The target is an Extensin family protein.

Target sequence: MSYSRFILCFAFFILASCSGSSSDKRKTANHASKYVNTPVSSESFSQCLKTLNREGVHYQLAPERQFNNGCYIHQAVVISAAQIPITHLGPLQCHAAEALAFWVDDAVQKSAKVWLGSAVIKVETFGSYNCRTRNSQSGAKISEHAHANAVDIAAFDLANGRRITIKNDWHEGDHQTKDFLHAVFRAACRRFSGVISPDGDNYHQDHLHMDLGASHYCH

Starting minibinder: NRRRFERRFERKFERLLAEFQRLFGRPLDRELLELIAERLVRLAEEAIAAGSGGRRIRRTRRFLRDVFADQPELAGFVERLIAKLEEFR

Predicted complex (target, then binder):
Amino acid sequence: MSYSRFILCFAFFILASCSGSSSDKRKTANHASKYVNTPVSSESFSQCLKTLNREGVHYQLAPERQFNNGCYIHQAVVISAAQIPITHLGPLQCHAAEALAFWVDDAVQKSAKVWLGSAVIKVETFGSYNCRTRNSQSGAKISEHAHANAVDIAAFDLANGRRITIKNDWHEGDHQTKDFLHAVFRAACRRFSGVISPDGDNYHQDHLHMDLGASHYCH
Amino acid sequence: NRRRFERRFERKFERLLAEFQRLFGRPLDRELLELIAERLVRLAEEAIAAGSGGRRIRRTRRFLRDVFADQPELAGFVERLIAKLEEFR
């Protein structure tokens, strides 16, 4: 037990570098620079759209919107598919859409291959833009969903005919299915600033919440 | 003690990664190699808990071979990593 848990914790800690370690000297020295370098500029937005186009992401531009209650949609897209369909998305800021597409096309597929021996053919979400406070609580901070800067991941359909859901499988899935879900969760924490799993609180029992807000958390 | 073991395992794994990156002529995907290592570490945990690790090792080796049958570089990495993990049994 202690030896096995020790190796597992060690492997996770050593192998799972927090963000951007693959060529640490490629870019600026600060590993958090990806979040700091996500500016709301027209050049940054234009470059993000070029990336989506180059990667074959299917999207439409979302209309610019600003509301008096602090909700807004700026520099956003509506994705229908990366390499595979991603369903029920609304507007999502381009950089969050980019992170989502890369997470789906790379991390999710690799995790499914290693743990489940199958490709993922569809990702289902509970949406992205929603003009509400966090957990819909009066007086709480405005949700990153209210800025089109968050997405809620609900389910994965596999090529082998299986459907995996956060609601049913995070706690009660078989061993390999739970390891798959935890792998995609950890991969989300490397790509998004805020990620909440069913282990994080009682409000996230049926999805993974992922956002590019200013706060950093991986629960 | 535990910290010395951690540092020793870290060095072994990093050396193995560097060896395979040199042999294949292109960099291997580090995130993918970490996933493979994690699955093999899970195997070691299951073998200890179950007390019948031979069958679990054969099953897991076969699974990963099949998954990476068309990528012989990764198949070679899997075999070398299994051998390293068997040293800790």
């Amino acid at each position: 037990m202690s030896y096995s848990r020790f190796i597992l914790c060690f492997a996770f800690f050593i192998l799972a570098s927090c963000s951007g370690s693959s060529s640490d000297k490629r870019k600026t020295a600060n590993h958090a620079s990806k979040y700091v370098n996500t500016p709301v500029s027209s050049e940054s937005f234009s470059q993000c759209l070029k990336t989506l186009n180059r990667e074959g992401v299917h999207y439409q531009l979302a209309p610019e919107r600003q509301f008096n209650n602090g909700c807004y949609i700026h520099q956003a897209v509506v994705i229908s598919a990366a390499q595979i369909p991603i369903t029920h998305l609304g507007p999502l800021q381009c950089h969050a859409a980019e992170a989502l597409a890369f997470w789906v096309d790379d991390a999710v597929q690799k995790s499914a291959k290693v743990w489940l021996g199958s490709a993922v053919i569809k990702v289902e979400t509970f949406g992205s833009y929603n003009c509400r406070t966090r957990n819909s609580q009066s007086g709480a901070k405005i949700s990153e969903h209210a800025h089109a800067n968050a997405v809620d991941i609900a389910a994965f359909d596999l090529a082998n005919g299986r459907r995996i859901t956060i609601k049913n499988d995070w706690h009660e899935g078989d061993h390999q299915t739970k390891d798959f879900l935890h792998a995609v969760f950890r991969a989300a924490c490397r790509r998004f600033s805020g990620v909440i799993s069913p282990d994080g609180d009682n409000y996230h029992q049926d999805h993974l919440h992922m956002d590019l807000g200013a706060s950093h958390y991986c629960h | 003690n535990r910290r010395r073991f951690e540092r020793r395992f870290e060095r072994k794994f990093e050396r193995l990664l560097a060896e395979f990156q040199r042999l294949f002529g292109r960099p291997l995907d580090r995130e993918l190699l970490e996933l493979i290592a994690e699955r093999l570490v899970r195997l070691a945990e299951e073998a200890i808990a179950a007390g019948s690790g031979g069958r679990r090792i054969r099953r897991t080796r076969r699974f990963l071979r099949d998954v990476f049958a068309d990528q012989p570089e990764l198949a070679g990495f899997v075999e070398r990593l299994i051998a390293k993990l068997e040293e800790f049994r």

Every structure here is computed, and every binding outcome is inferred from those structures rather than measured.

Is E34F with E45Y an upgrade over the starting design? No, it is predicted to be a large downgrade. Both glutamates sit on the binder's second helix, E34 against target L15 and E45 against target S4. With two bulky aromatics replacing them, the mutant cannot be placed reliably on the target, so we cannot tell which does the damage.

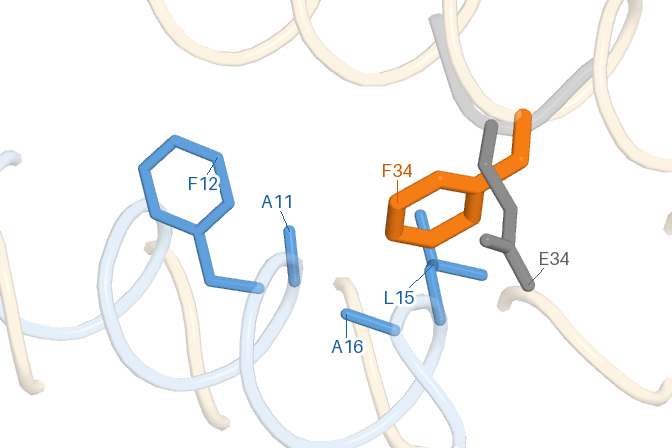
E34F is overlaid on the earlier pose, with the old side chain gray, the new one orange, and target A11, F12, L15 and A16 blue. Here and below, any dashes link polar atoms that lie close in one sampled model; the discussion ignores those that don't recur across predictions.

True or false: the S52D, V67F mutant binds less tightly than the incumbent, our best design so far? False; it is predicted to bind far more tightly, and both substitutions are kept. On the binder's third helix, V67 touches only target K113. F67 lies against both K113 and V114 and adds a backbone hydrogen bond to K113 as the pose shifts. Loop position 52 makes no lasting contact either way, so the ring's larger nonpolar surface is the likelier explanation, though it is not tested alone.

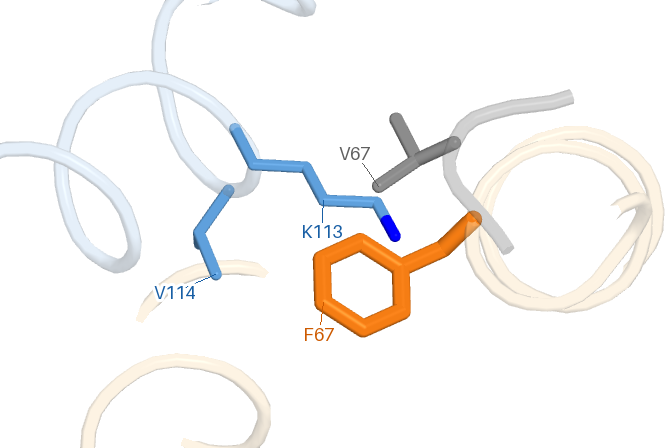
V67F is shown beside target K113 and V114, with the old binder overlaid on the new pose.

What is the binding outcome of L16F with P27A? A predicted improvement, and both carry forward. Neither first-helix position holds onto the target, before or after. The binder resettles, however, bringing its E6 against target Y3, its F9 against I7 and its E10 against F10. Replacing proline may steady the helix, and phenylalanine may alter internal packing, but direct contacts do not explain the gain.

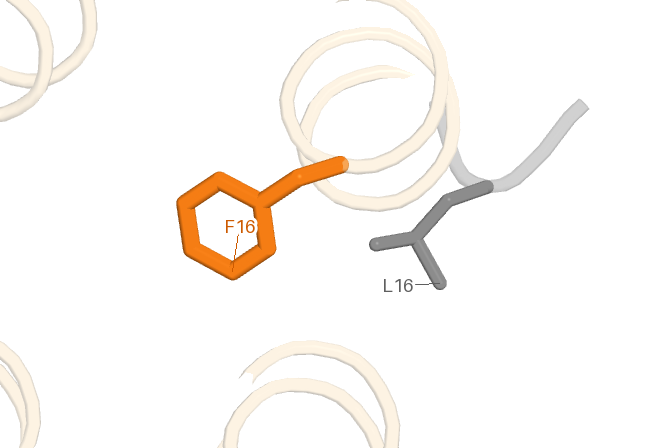
L16F is shown with no target residue near enough to draw.

Suppose we swap in V41F and E45T. Would that be an upgrade? No, the prediction is a steep downgrade. On the second helix, F41 keeps valine's contact with target I7 and adds Y3, while T45 trades target S4 and I7 for Y3. The pose moves, and binder I48 loses Y3. Perhaps the ring crowds a spot that suits a smaller side chain.

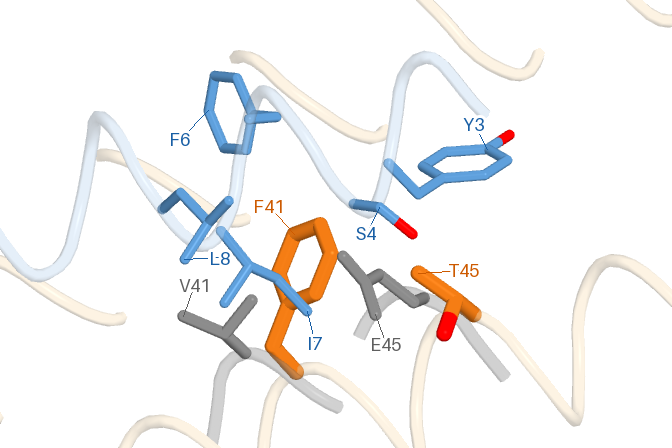
V41F and E45T appear with target Y3, S4, F6, I7 and L8.

Is R39F with F67Q an upgrade over the incumbent? No, modelled binding is far weaker, and the binder sits differently. F39, on the second helix, still meets target V114 and W115, but cannot supply arginine's hydrogen bond to the V114 backbone. Polar Q67 only grazes target K113, giving up V114 and the backbone hydrogen bond. Either loss could loosen the hold on this target helix.

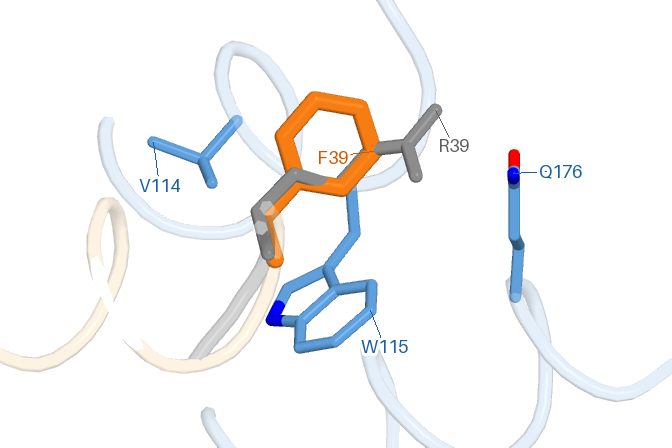
R39F is shown with target V114, W115 and Q176.

True or false: combining A37G, R55L and R56F weakens binding? False; predicted binding tightens, and this mutant becomes the incumbent. Third-helix positions 55 and 56 have no stable target contact in either form, and G37, on the second helix, merely brushes target F10. As the pose adjusts, binder E10 leaves target F10 and forms a salt bridge with R5, while binder F13 meets target F6. Removing a methyl group may allow a closer approach, but we cannot apportion credit among the three.

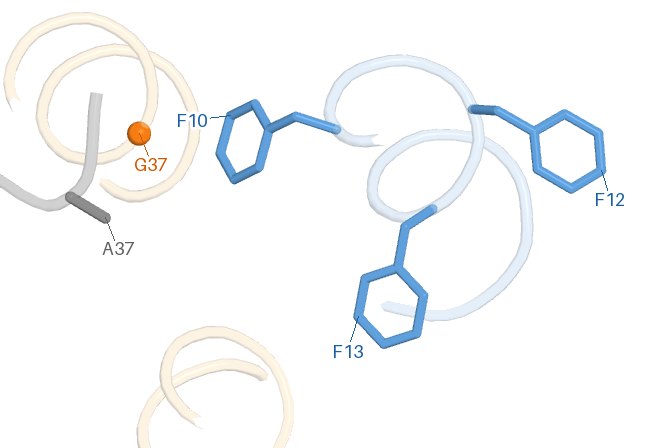
A37G appears with target F10, F12 and F13.

What happens to binding with D29L and E45M? A large predicted reduction, with no dependable bound arrangement. Binder D29, in a loop, forms a salt bridge with target K110 that leucine cannot make. Binder E45 has no persistent contact by now, which makes the lost charge pair the stronger suspect.

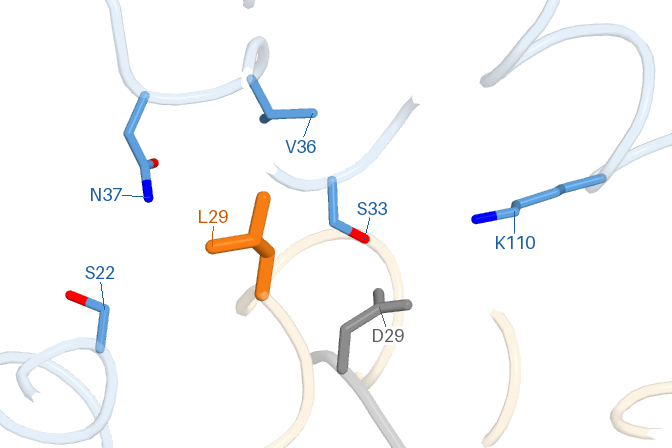
D29L is shown with target S22, S33, V36, N37 and K110.

Suppose we try Q21R and R30P. Would binding benefit? No, it is predicted to be a wash, so the incumbent stays. First-helix Q21 skims target F13 and I14, and R21 skims F10 instead. Proline at position 30, early in the second helix, gives up arginine's contact with target S19, which therefore seems dispensable.

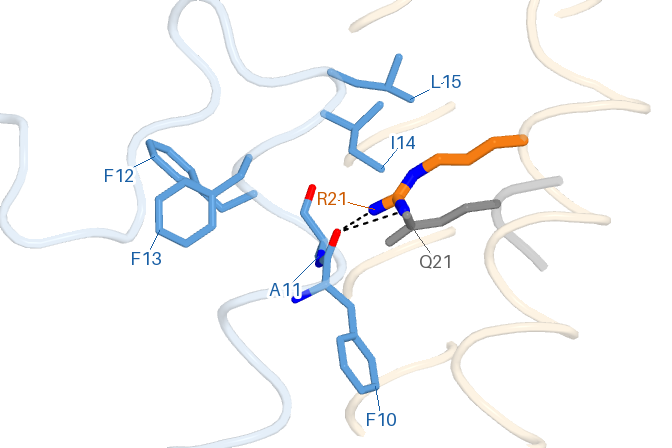
Q21R appears beside the target stretch from F10 to L15.

Is the trio F9L, Q21F and R30P an upgrade? No, it is a sideways move in the prediction, and none is kept. Binder position 9, on the first helix, has no regular partner with either side chain. F21 now rests against target F13, while P30 again loses target S19. The added aromatic contact brings no net benefit in this combination.

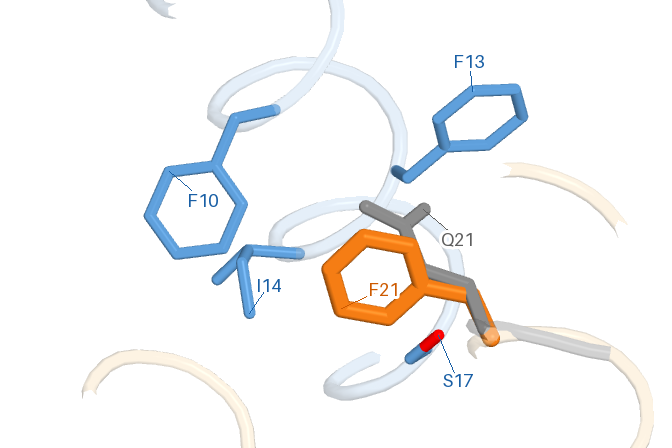
Q21F is shown with target F10, F13, I14 and S17.

True or false: the D29Y, V41R mutant binds less tightly than the incumbent? True, far less tightly by prediction, and no trustworthy pose emerges. Tyrosine removes the charge that pairs with target K110, while arginine puts a long, charged side chain where valine meets the nonpolar ring of target F6. Both are plausible mismatches.

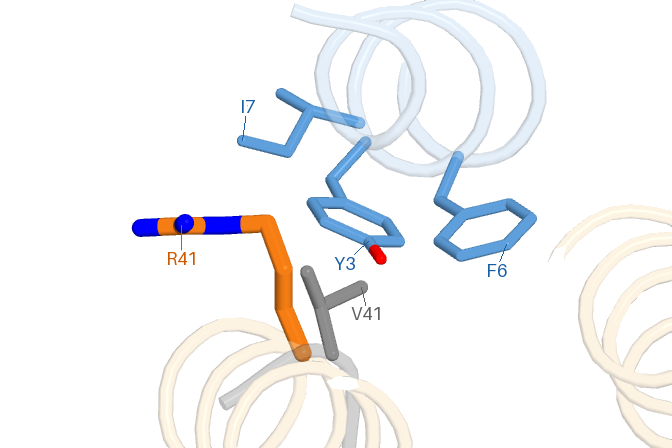
V41R is overlaid on the earlier pose beside target Y3, F6 and I7.

What is the outcome of D29L with L35A? A large reduction in computed binding, again without a reliable placement. Besides losing the salt bridge, the binder shortens the second-helix leucine that covers target K110 and V114. All three mutants lacking D29 fare badly, which suggests that its charge matters, although each carries another substitution.

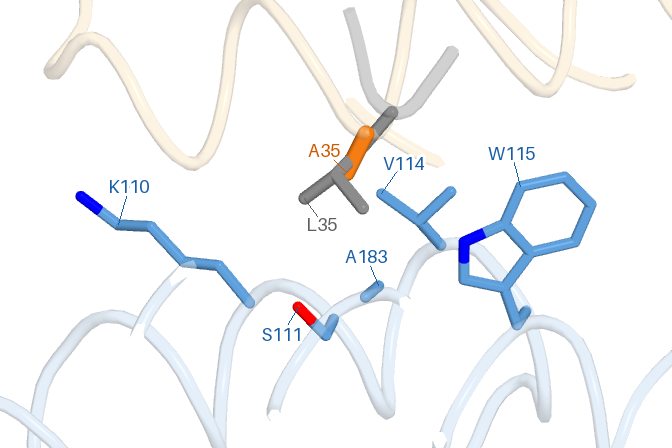
L35A appears with target K110, S111, V114, W115 and A183.

Suppose we introduce E34F and E38D. Is that an upgrade? No, a large downgrade is predicted. F34 lies against target F10 and I14, where glutamate hardly reaches F10, and D38, one turn along the helix, retains target W115 and the salt bridge to R186. Nearby, though, binder E31 gains target A107 but loses its salt bridge to K110 and its packing against R190. The new ring or the shorter acid may disturb that charged network.

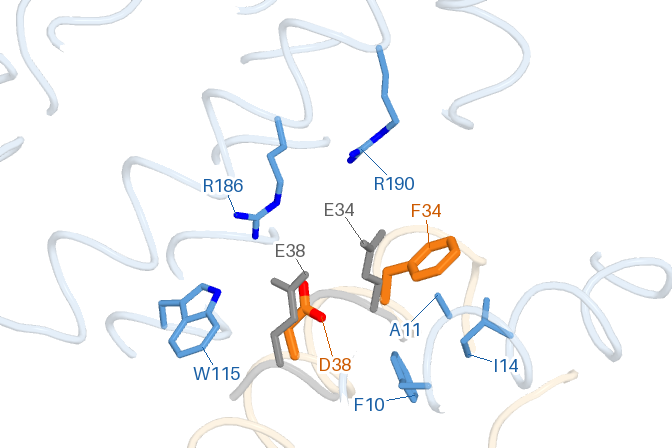
E34F and E38D are shown with target F10, I14, W115, R186 and R190.

Is R42M with E45M an upgrade over the incumbent? No, it is a predicted downgrade. On the second helix, M42 preserves arginine's contact with target W115 but loses the salt bridge to D179. M45 picks up target Y3 and F6 in a shifted pose. The extra nonpolar contact apparently fails to make up for the missing charge pair.

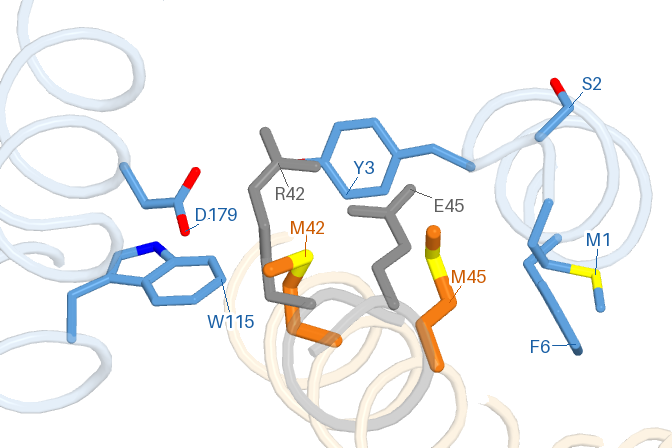
R42M and E45M appear with target Y3, F6, W115 and D179.

True or false: E10Y with I48M loosens binding? False; predicted binding is roughly equal, and the incumbent stays. The pose shifts, with binder Y10 exchanging the target R5 salt bridge and F6 contact for L8. Second-helix M48 also leaves target F6 and only brushes S4 and L8. This end of the interface seems to tolerate some rearrangement.

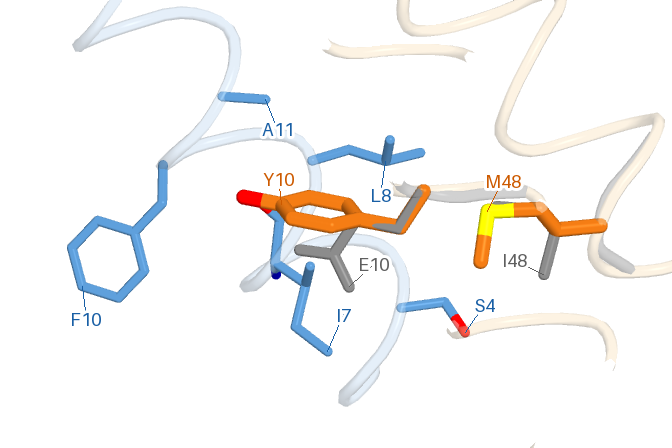
E10Y and I48M are shown near target S4, I7, L8 and F10, with the old binder overlaid on the new pose.

What do R42L and F67N do to binding? They bring a predicted reduction. L42 keeps target W115 and adds H175, but cannot pair with D179. N67 retains the backbone hydrogen bond to target K113 while losing the ring's packing against K113 and V114. Together with the earlier substitutions at these positions, this suggests value in both the charge and the ring, without separating them.

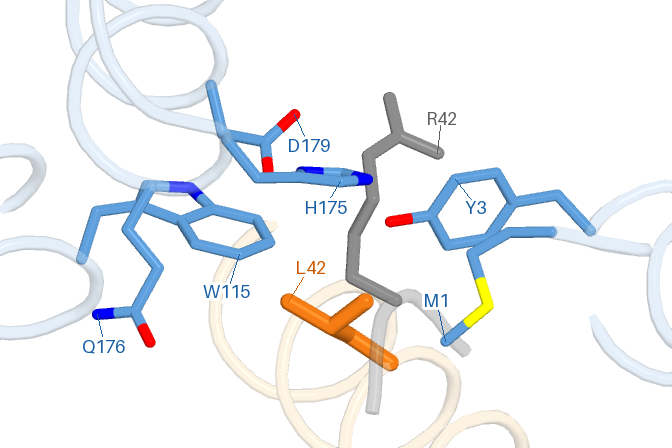
R42L appears with target W115, H175, Q176 and D179.

The best design overall carries L16F, P27A, A37G, S52D, R55L, R56F and V67F. It is predicted to bind far better than the start, with a confidently modelled interface.

Final sequence: NRRRFERRFERKFERFLAEFQRLFGRALDRELLELIGERLVRLAEEAIAAGDGGLFIRRTRRFLRDFFADQPELAGFVERLIAKLEEFR

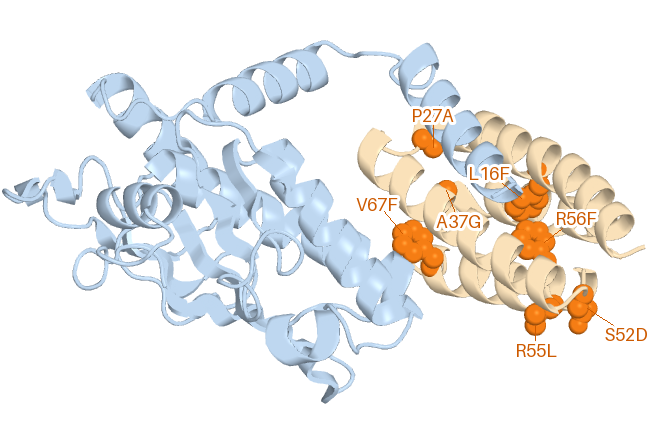
The final complex shows the target in pale blue and the binder in pale orange, with side chains that differ from the start as orange spheres.

So what does this target want from a binder? The predictions favor nonpolar cover along target K110, K113, V114 and W115, supplied by binder L32, L35, F63, an aromatic F67 and the long stems of R39 and R42. They favor complementary charges around that patch: binder D29 with target K110, E31 with K110, R190 and R191, E38 with R186, R42 with D179, and D70 with K113. A second nonpolar patch, target F6, F10 and I14, is met by binder F13, L17, F20, L33, I48 and a compact V41.

The predictions argue against removing the charge at binder position 29 or 42, shrinking L35, making position 67 polar, or putting bulky residues at 34 and 41, though each warning rests on substitutions made in combination. Positions with little or no target contact also deserve attention, since every predicted improvement includes a change at one.